The target was tRNA(adenine(34)) deaminase from Candidatus Babeliales, possibly a single domain of it, and the starting design was a 92-residue minibinder.

Target sequence: MVKGFFVSDDIKNFKFDDFGMKHALKQAGKAFACDEVPIGAVILNKDGKIIARAYNQVEKKHTQLAHAELQVLHKVTKKLERWRLNDCTLYVTLQPCIMCMGALILSRIGRIVYAANSPLFGCNVDKYEWFGIYKDSLPLIEFQEKMNR

Starting sequence: DYDKAIDELVEKYGVSDEARRKLKALFNQQRFGSDGKRRNYKVVILFKIIFAFLDKEEAKEFLKEEIARLEKSKANKDKLKVLKFILEELNK

Structure prediction before any mutation:
């Protein structure tokens, strides 16, 4: 296990969370209009700028690999020309499944923020002992629930 | 599970019992898939996301944007009916 995996100090800057999630919601709307499961995702850098965005295209592309999370990871790593994303935050509308959570953890993403839980398919890393091999490298995983107004 | 999502909408935004019944009737009558198949779970997931993150006024603005996007597509008439119905109820 590589000891040097850790969350960047800049990743704890939470002031962009509303902005990031609202853009993920816009992506979910695009998926919905295309007769897809309405999952949208964006990845922001430490400065709050959107590096990439994606929406679910499983039906259009005929593959489970077209989840919003996987597509946005591919776009970000292609754009940055690196795979380690410890200074980035993912905003996703629905709790990632076990497949996408694995990809996110392996990418060293710094934070994962999701808007809604997914009881059937959502991955709670605490319930899977084998994620424990990454426990010192796990991202900050946050459920973003907006206060009632 | 459509019933639970609709009940959560009614509770959070104060939508009437009559609106709840009409919405459930719309769900039973509509074919949400672009291929003509019933894809109700996708609508349920969208409502779940709205309920989890947006307050009433933000939900109205989101619905307006989505309705505008769907109006550009002829294949989304059933989704449009449901979203327009919900927006109308939230404006009461």

The binder sat mainly on its third helix. Tyr41, Lys42, Ile45 and Leu46 covered the target's Asp35–Pro38 loop and Phe32, while Ile49 and Phe53 lay against target Leu25. The fourth helix followed the target's helix from Lys22 to Ala33, and Lys79 in the fifth paired with target Asp35. All structures and effects were computed, and none was confirmed by experiment.

## Mutant 1: E66K

Against the starting design, E66K was predicted to give a far poorer binder. Glu66 had rested on target Gly29, but the mutant could not be placed reliably on the target. Repulsion from the target's nearby Lys26 and Lys30 was a plausible cause. Glu66 was retained.

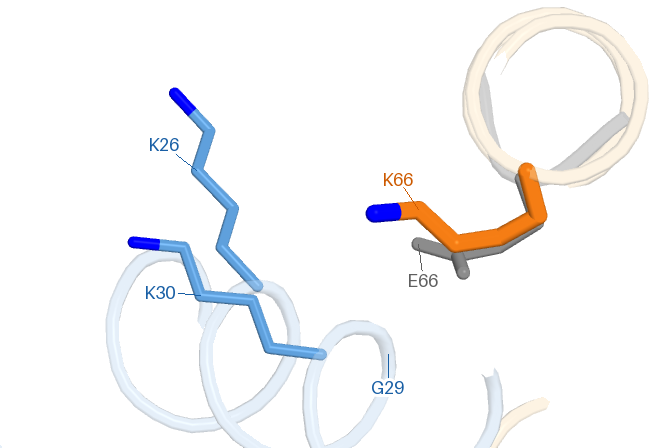
E66K near target Lys26, Gly29 and Lys30, with the old side chain gray, the new one orange and target residues blue. The close-ups each come from a single predicted structure, whose polar contacts are dashed; some don't hold up in repeat predictions, and the text doesn't count them.

## Mutant 2: K42N

The predicted effect of K42N was beneficial. Lys42, in the third helix, had formed a salt bridge with target Asp35 and hydrogen-bonded to its backbone. Asn42 instead lay against target Phe32 and Pro38 and bonded to the Glu36 backbone, while binder Arg38 took over the Asp35 backbone. The shorter side chain apparently fitted this loop better, and the mutant became the best design so far.

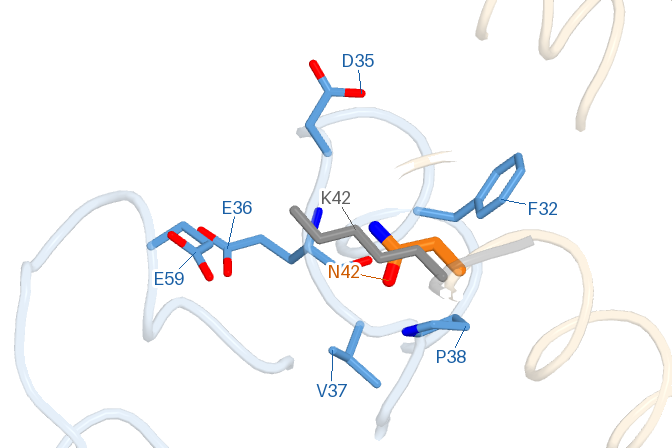
K42N beside target Phe32, Asp35, Glu36, Val37, Pro38 and Glu59.

## Mutant 3: E66R

The computed verdict on E66R was reduced binding. Arg66 kept the contact with target Gly29 and added a hydrogen bond to its backbone. As with lysine, positive charge near target Lys30 may have been the liability. The mutation was dropped.

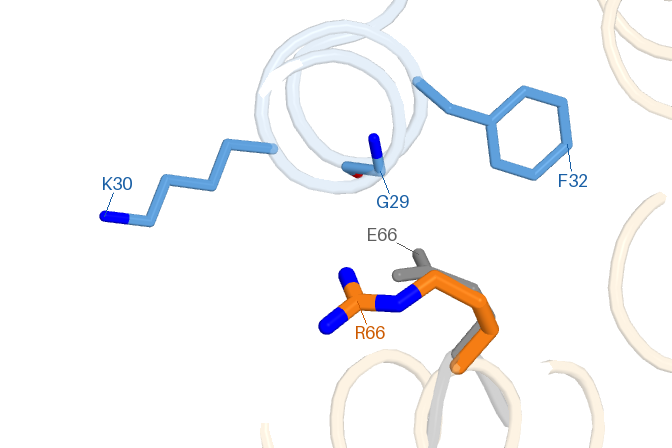
E66R with target Gly29, Lys30 and Phe32.

## Mutant 4: I45V

With I45V, predicted binding held roughly steady. Ile45 had leaned on target Pro38, and Val45 touched both Pro38 and Leu94. Either branched hydrophobic residue seemed adequate, and isoleucine stayed.

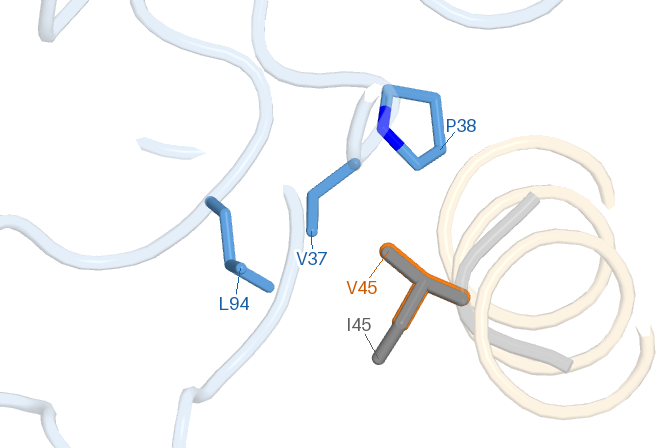
I45V with target Val37, Pro38 and Leu94.

## Mutant 5: R38E+F53L+F62I

Introducing R38E+F53L+F62I brought a steep decline in predicted binding, and no reliable complex emerged. Previously, Arg38 had bonded to the target's Asp35 backbone, Phe53 had covered a patch including Met21 and Leu25, and Phe62 had also met Leu25. An acid near Asp35 and smaller side chains over Leu25 could each have contributed. None was kept.

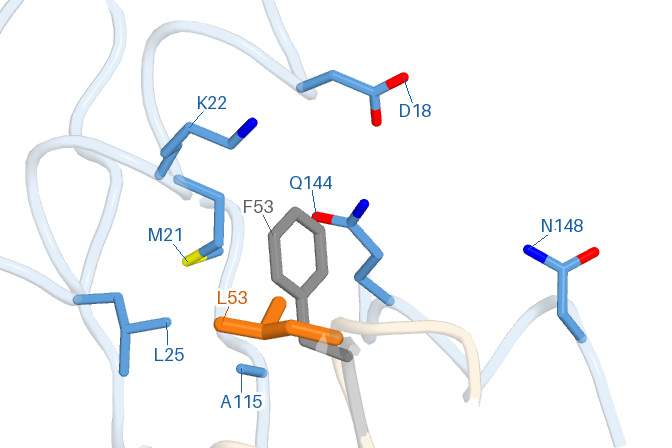
F53L among target Asp18, Met21, Lys22, Leu25, Ala115, Gln144 and Asn148.

## Mutant 6: R38H

Relative to the best design so far, R38H was expected to make a poorer binder. His38 lost the hydrogen bond to the target's Asp35 backbone and only grazed Glu59. Histidine, shorter and mostly uncharged, probably suited this acidic loop less well, so Arg38 remained.

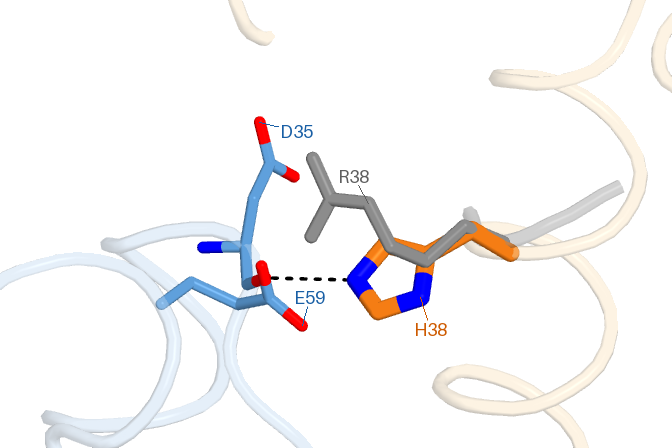
R38H with target Asp35 and Glu59.

## Mutant 7: K48L+A52K+E58D

The K48L+A52K+E58D mutant was predicted to be strongly detrimental. Leu48 lost the lysine's contact with target Ala116 and hydrogen bond to Asn117. Ala52 had sat against target Ala116 and Glu145 and bonded to Asn148 through its backbone, whereas the bulkier Lys52 met only Phe143. The shorter Asp58 gave up the salt bridge to target Lys22. These losses could not be weighed separately, and the set was discarded.

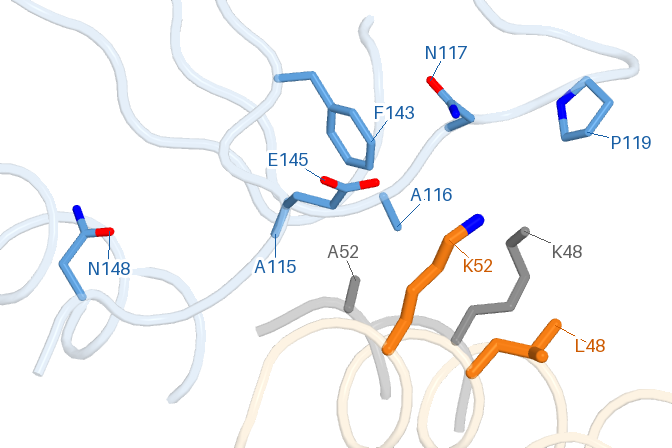
A52K and K48L near target Ala115, Ala116, Asn117, Pro119, Phe143, Glu145 and Asn148.

## Mutant 8: R38N

For R38N, the modelled verdict was weaker binding. Asn38 made no lasting contact with the target, and the binder's Phe53 and Leu83 also lost contacts. Together with the histidine result, this suggested that arginine's reach and charge mattered near target Asp35. Arg38 again stayed.

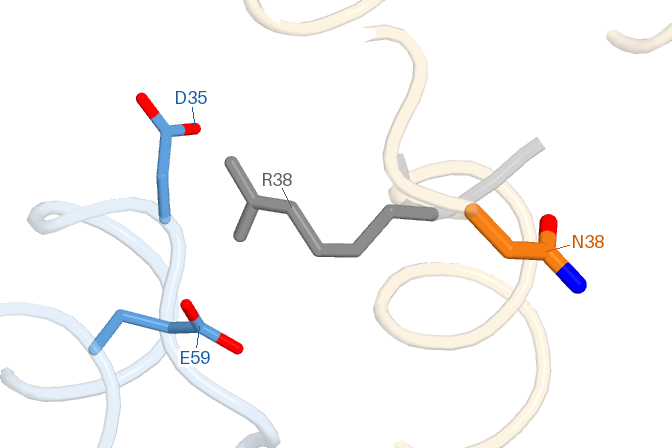
R38N with target Asp35 and Glu59.

## Mutant 9: D55T

With D55T, predicted binding improved. Asp55, in the loop after the third helix, had paired with target Arg149 at the start but no longer held any stable contact. Thr55 only brushed Arg149, so the contacts did not explain the gain. This became the best design so far.

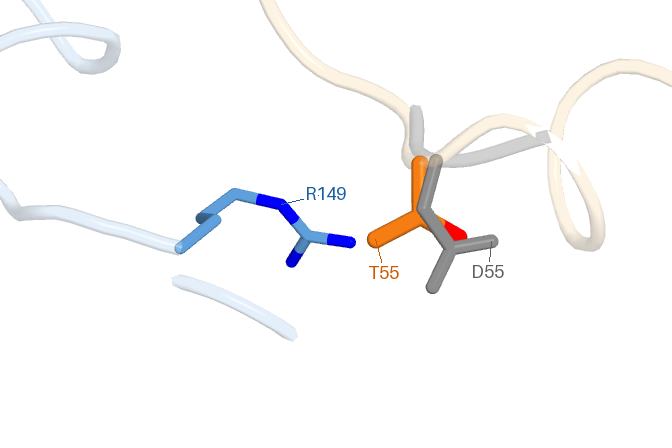
D55T beside target Arg149.

## Mutant 10: Q29R

Introducing Q29R produced a decline in computed binding. Neither residue at this position in the binder's second helix touched the target consistently, leaving the result unexplained. Gln29 was kept.

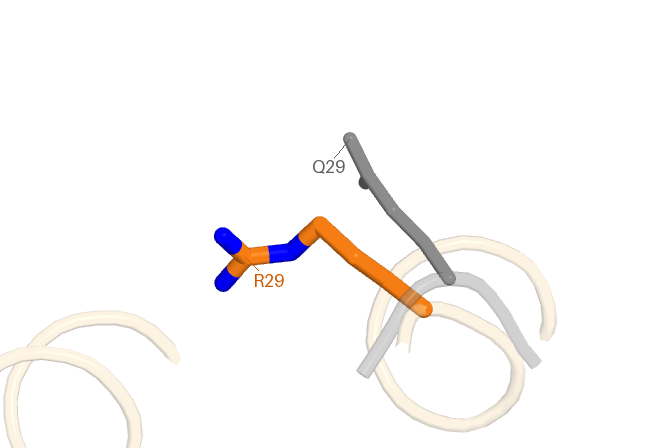
Q29R, with no target residue close enough to be drawn.

## Mutant 11: V43T+F53I+S73L

Compared with the best design so far, V43T+F53I+S73L was predicted to give a better binder. Thr43 preserved valine's contact with target Phe32, and Leu73 lightly touched Ala33, where serine had made no stable contact. Ile53 kept target Met21 and Leu25 and gained Ala115, but gave up Asp18, Lys22, Gln144 and a backbone hydrogen bond to Arg149.

Binder Ala52 also gained target Ala115, Lys48 bonded to the Asn117 backbone, and Leu54 reached Lys22. The third helix may have settled more snugly, although no single mutation could be credited. All three were carried forward.

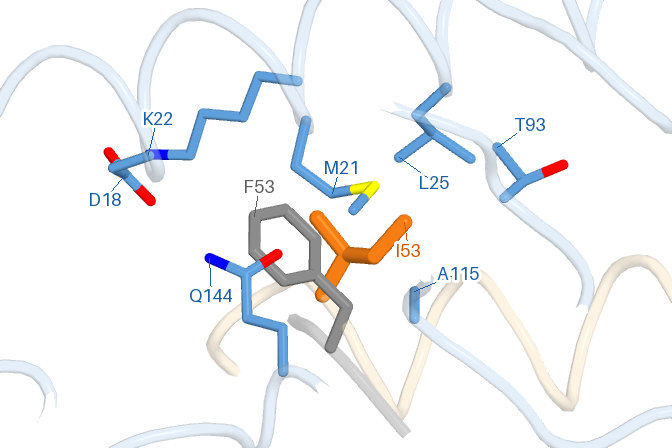
F53I among target Asp18, Met21, Lys22, Leu25, Thr93, Ala115 and Gln144.

## Mutant 12: I49L

The I49L mutant's predicted effect was negligible. Ile49 had contacted target Leu25 and Thr93, and Leu49 exchanged Leu25 for Pro38. One hydrophobic contact apparently offset the other, and Ile49 was retained.

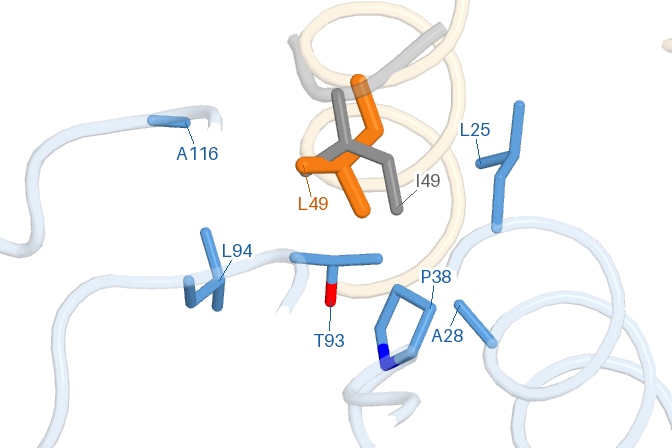
I49L with target Leu25, Ala28, Pro38, Thr93, Leu94 and Ala116.

## Mutant 13: L46Y

The predicted verdict on L46Y was reduced binding. Tyr46 kept leucine's contacts with target Phe32 and Pro38 and added Gly29. However, binder Arg38 lost its bond to target Asp35, and Tyr41 lost target Val37. The larger ring may have pushed the helix off this loop, and it was not adopted.

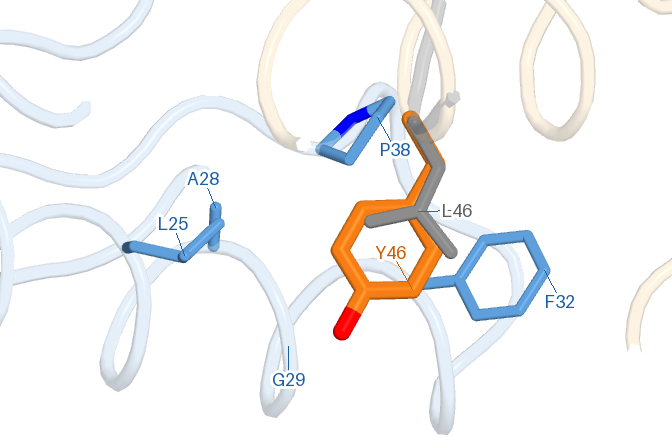
L46Y with target Leu25, Ala28, Gly29, Phe32 and Pro38.

## Mutant 14: L46F+I49L+F51K

With L46F+I49L+F51K, modelled binding weakened. Phe46, like tyrosine, extended to target Gly29, and Leu49 again traded Leu25 for Pro38. Position 51 had no stable target contact before or after. Binder Lys48 and Ala52 lost their hold on the target's Ala115–Asn117 loop. Since I49L alone had been neutral, crowding at position 46 was a reasonable suspect, though F51K or the combination could not be excluded. The set was dropped.

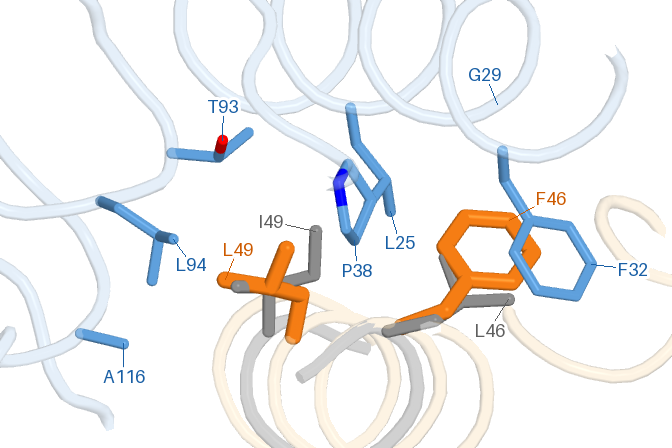
I49L and L46F with target Leu25, Gly29, Phe32, Pro38, Thr93, Leu94 and Ala116.

## Mutant 15: Y41W+E66G+K79R

Introducing Y41W+E66G+K79R led to a fall in predicted binding. Trp41 lost tyrosine's contact with target Val37, and Gly66 lost glutamate's slight touch on Gly29. Arg79 preserved lysine's interactions with target Phe32 and Asp35. The lost packing or a glycine-weakened fourth helix might have been responsible, but neither was isolated. None of the mutations was kept.

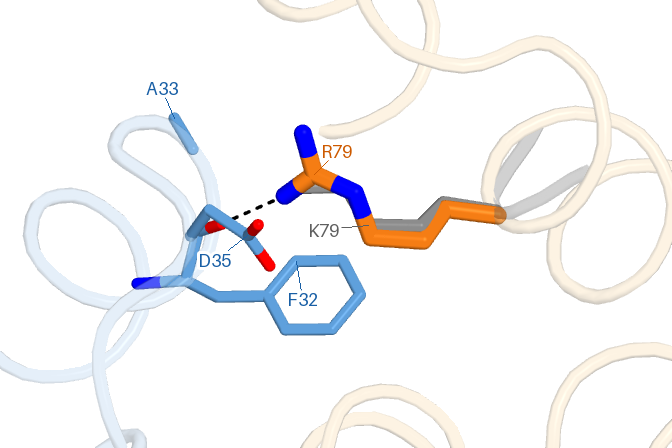
K79R with target Phe32, Ala33 and Asp35.

## Final design

The best design overall was mutant 11, carrying K42N+V43T+F53I+D55T+S73L. It was predicted to bind far better than the starting design, and its interface was modelled with confidence.

Final sequence: DYDKAIDELVEKYGVSDEARRKLKALFNQQRFGSDGKRRNYNTVILFKIIFAILTKEEAKEFLKEEIARLEKLKANKDKLKVLKFILEELNK

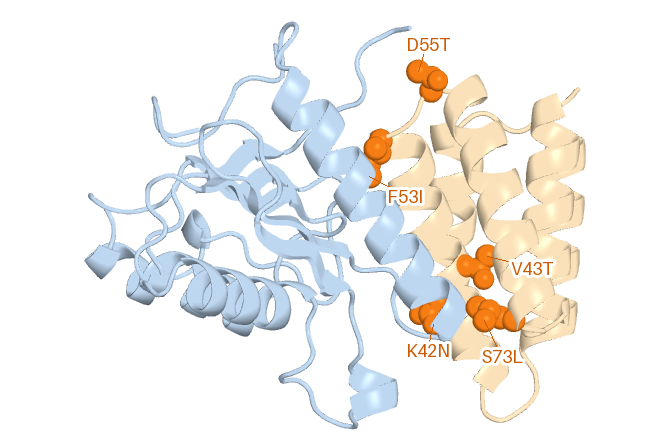
The final complex, with the target pale blue, the binder pale orange and side chains that differ from the start as orange spheres.

## What the predictions favored

The predictions favored moderately sized side chains along the binder's third helix. Ile45, Leu46 and Ile49 covered target Phe32, Pro38, Leu25 and Thr93, with valine tolerated at 45 and leucine at 49. Thr43, Leu70 and Leu83 further surrounded target Phe32, and Tyr41 met Val37. Ala52, Ile53, Leu54 and Phe62 together covered target Met21, Leu25 and Ala115.

Polar residues anchored the edges. At the target's acidic loop, the predictions preferred a long, positive Arg38 and a short, neutral Asn42, both bonding to backbone, and they preferred threonine to aspartate at binder position 55. The best design also retained Lys79 against target Asp35, Lys48 against Asn117 and Glu58 against Lys22, although these were never tested singly.

The changes to avoid were positive charge at binder position 66, shorter replacements for Arg38, arginine at 29, and tyrosine, or possibly any aromatic ring, at 46. Extra contacts at one position did not ensure better predicted binding, particularly when neighboring residues lost theirs.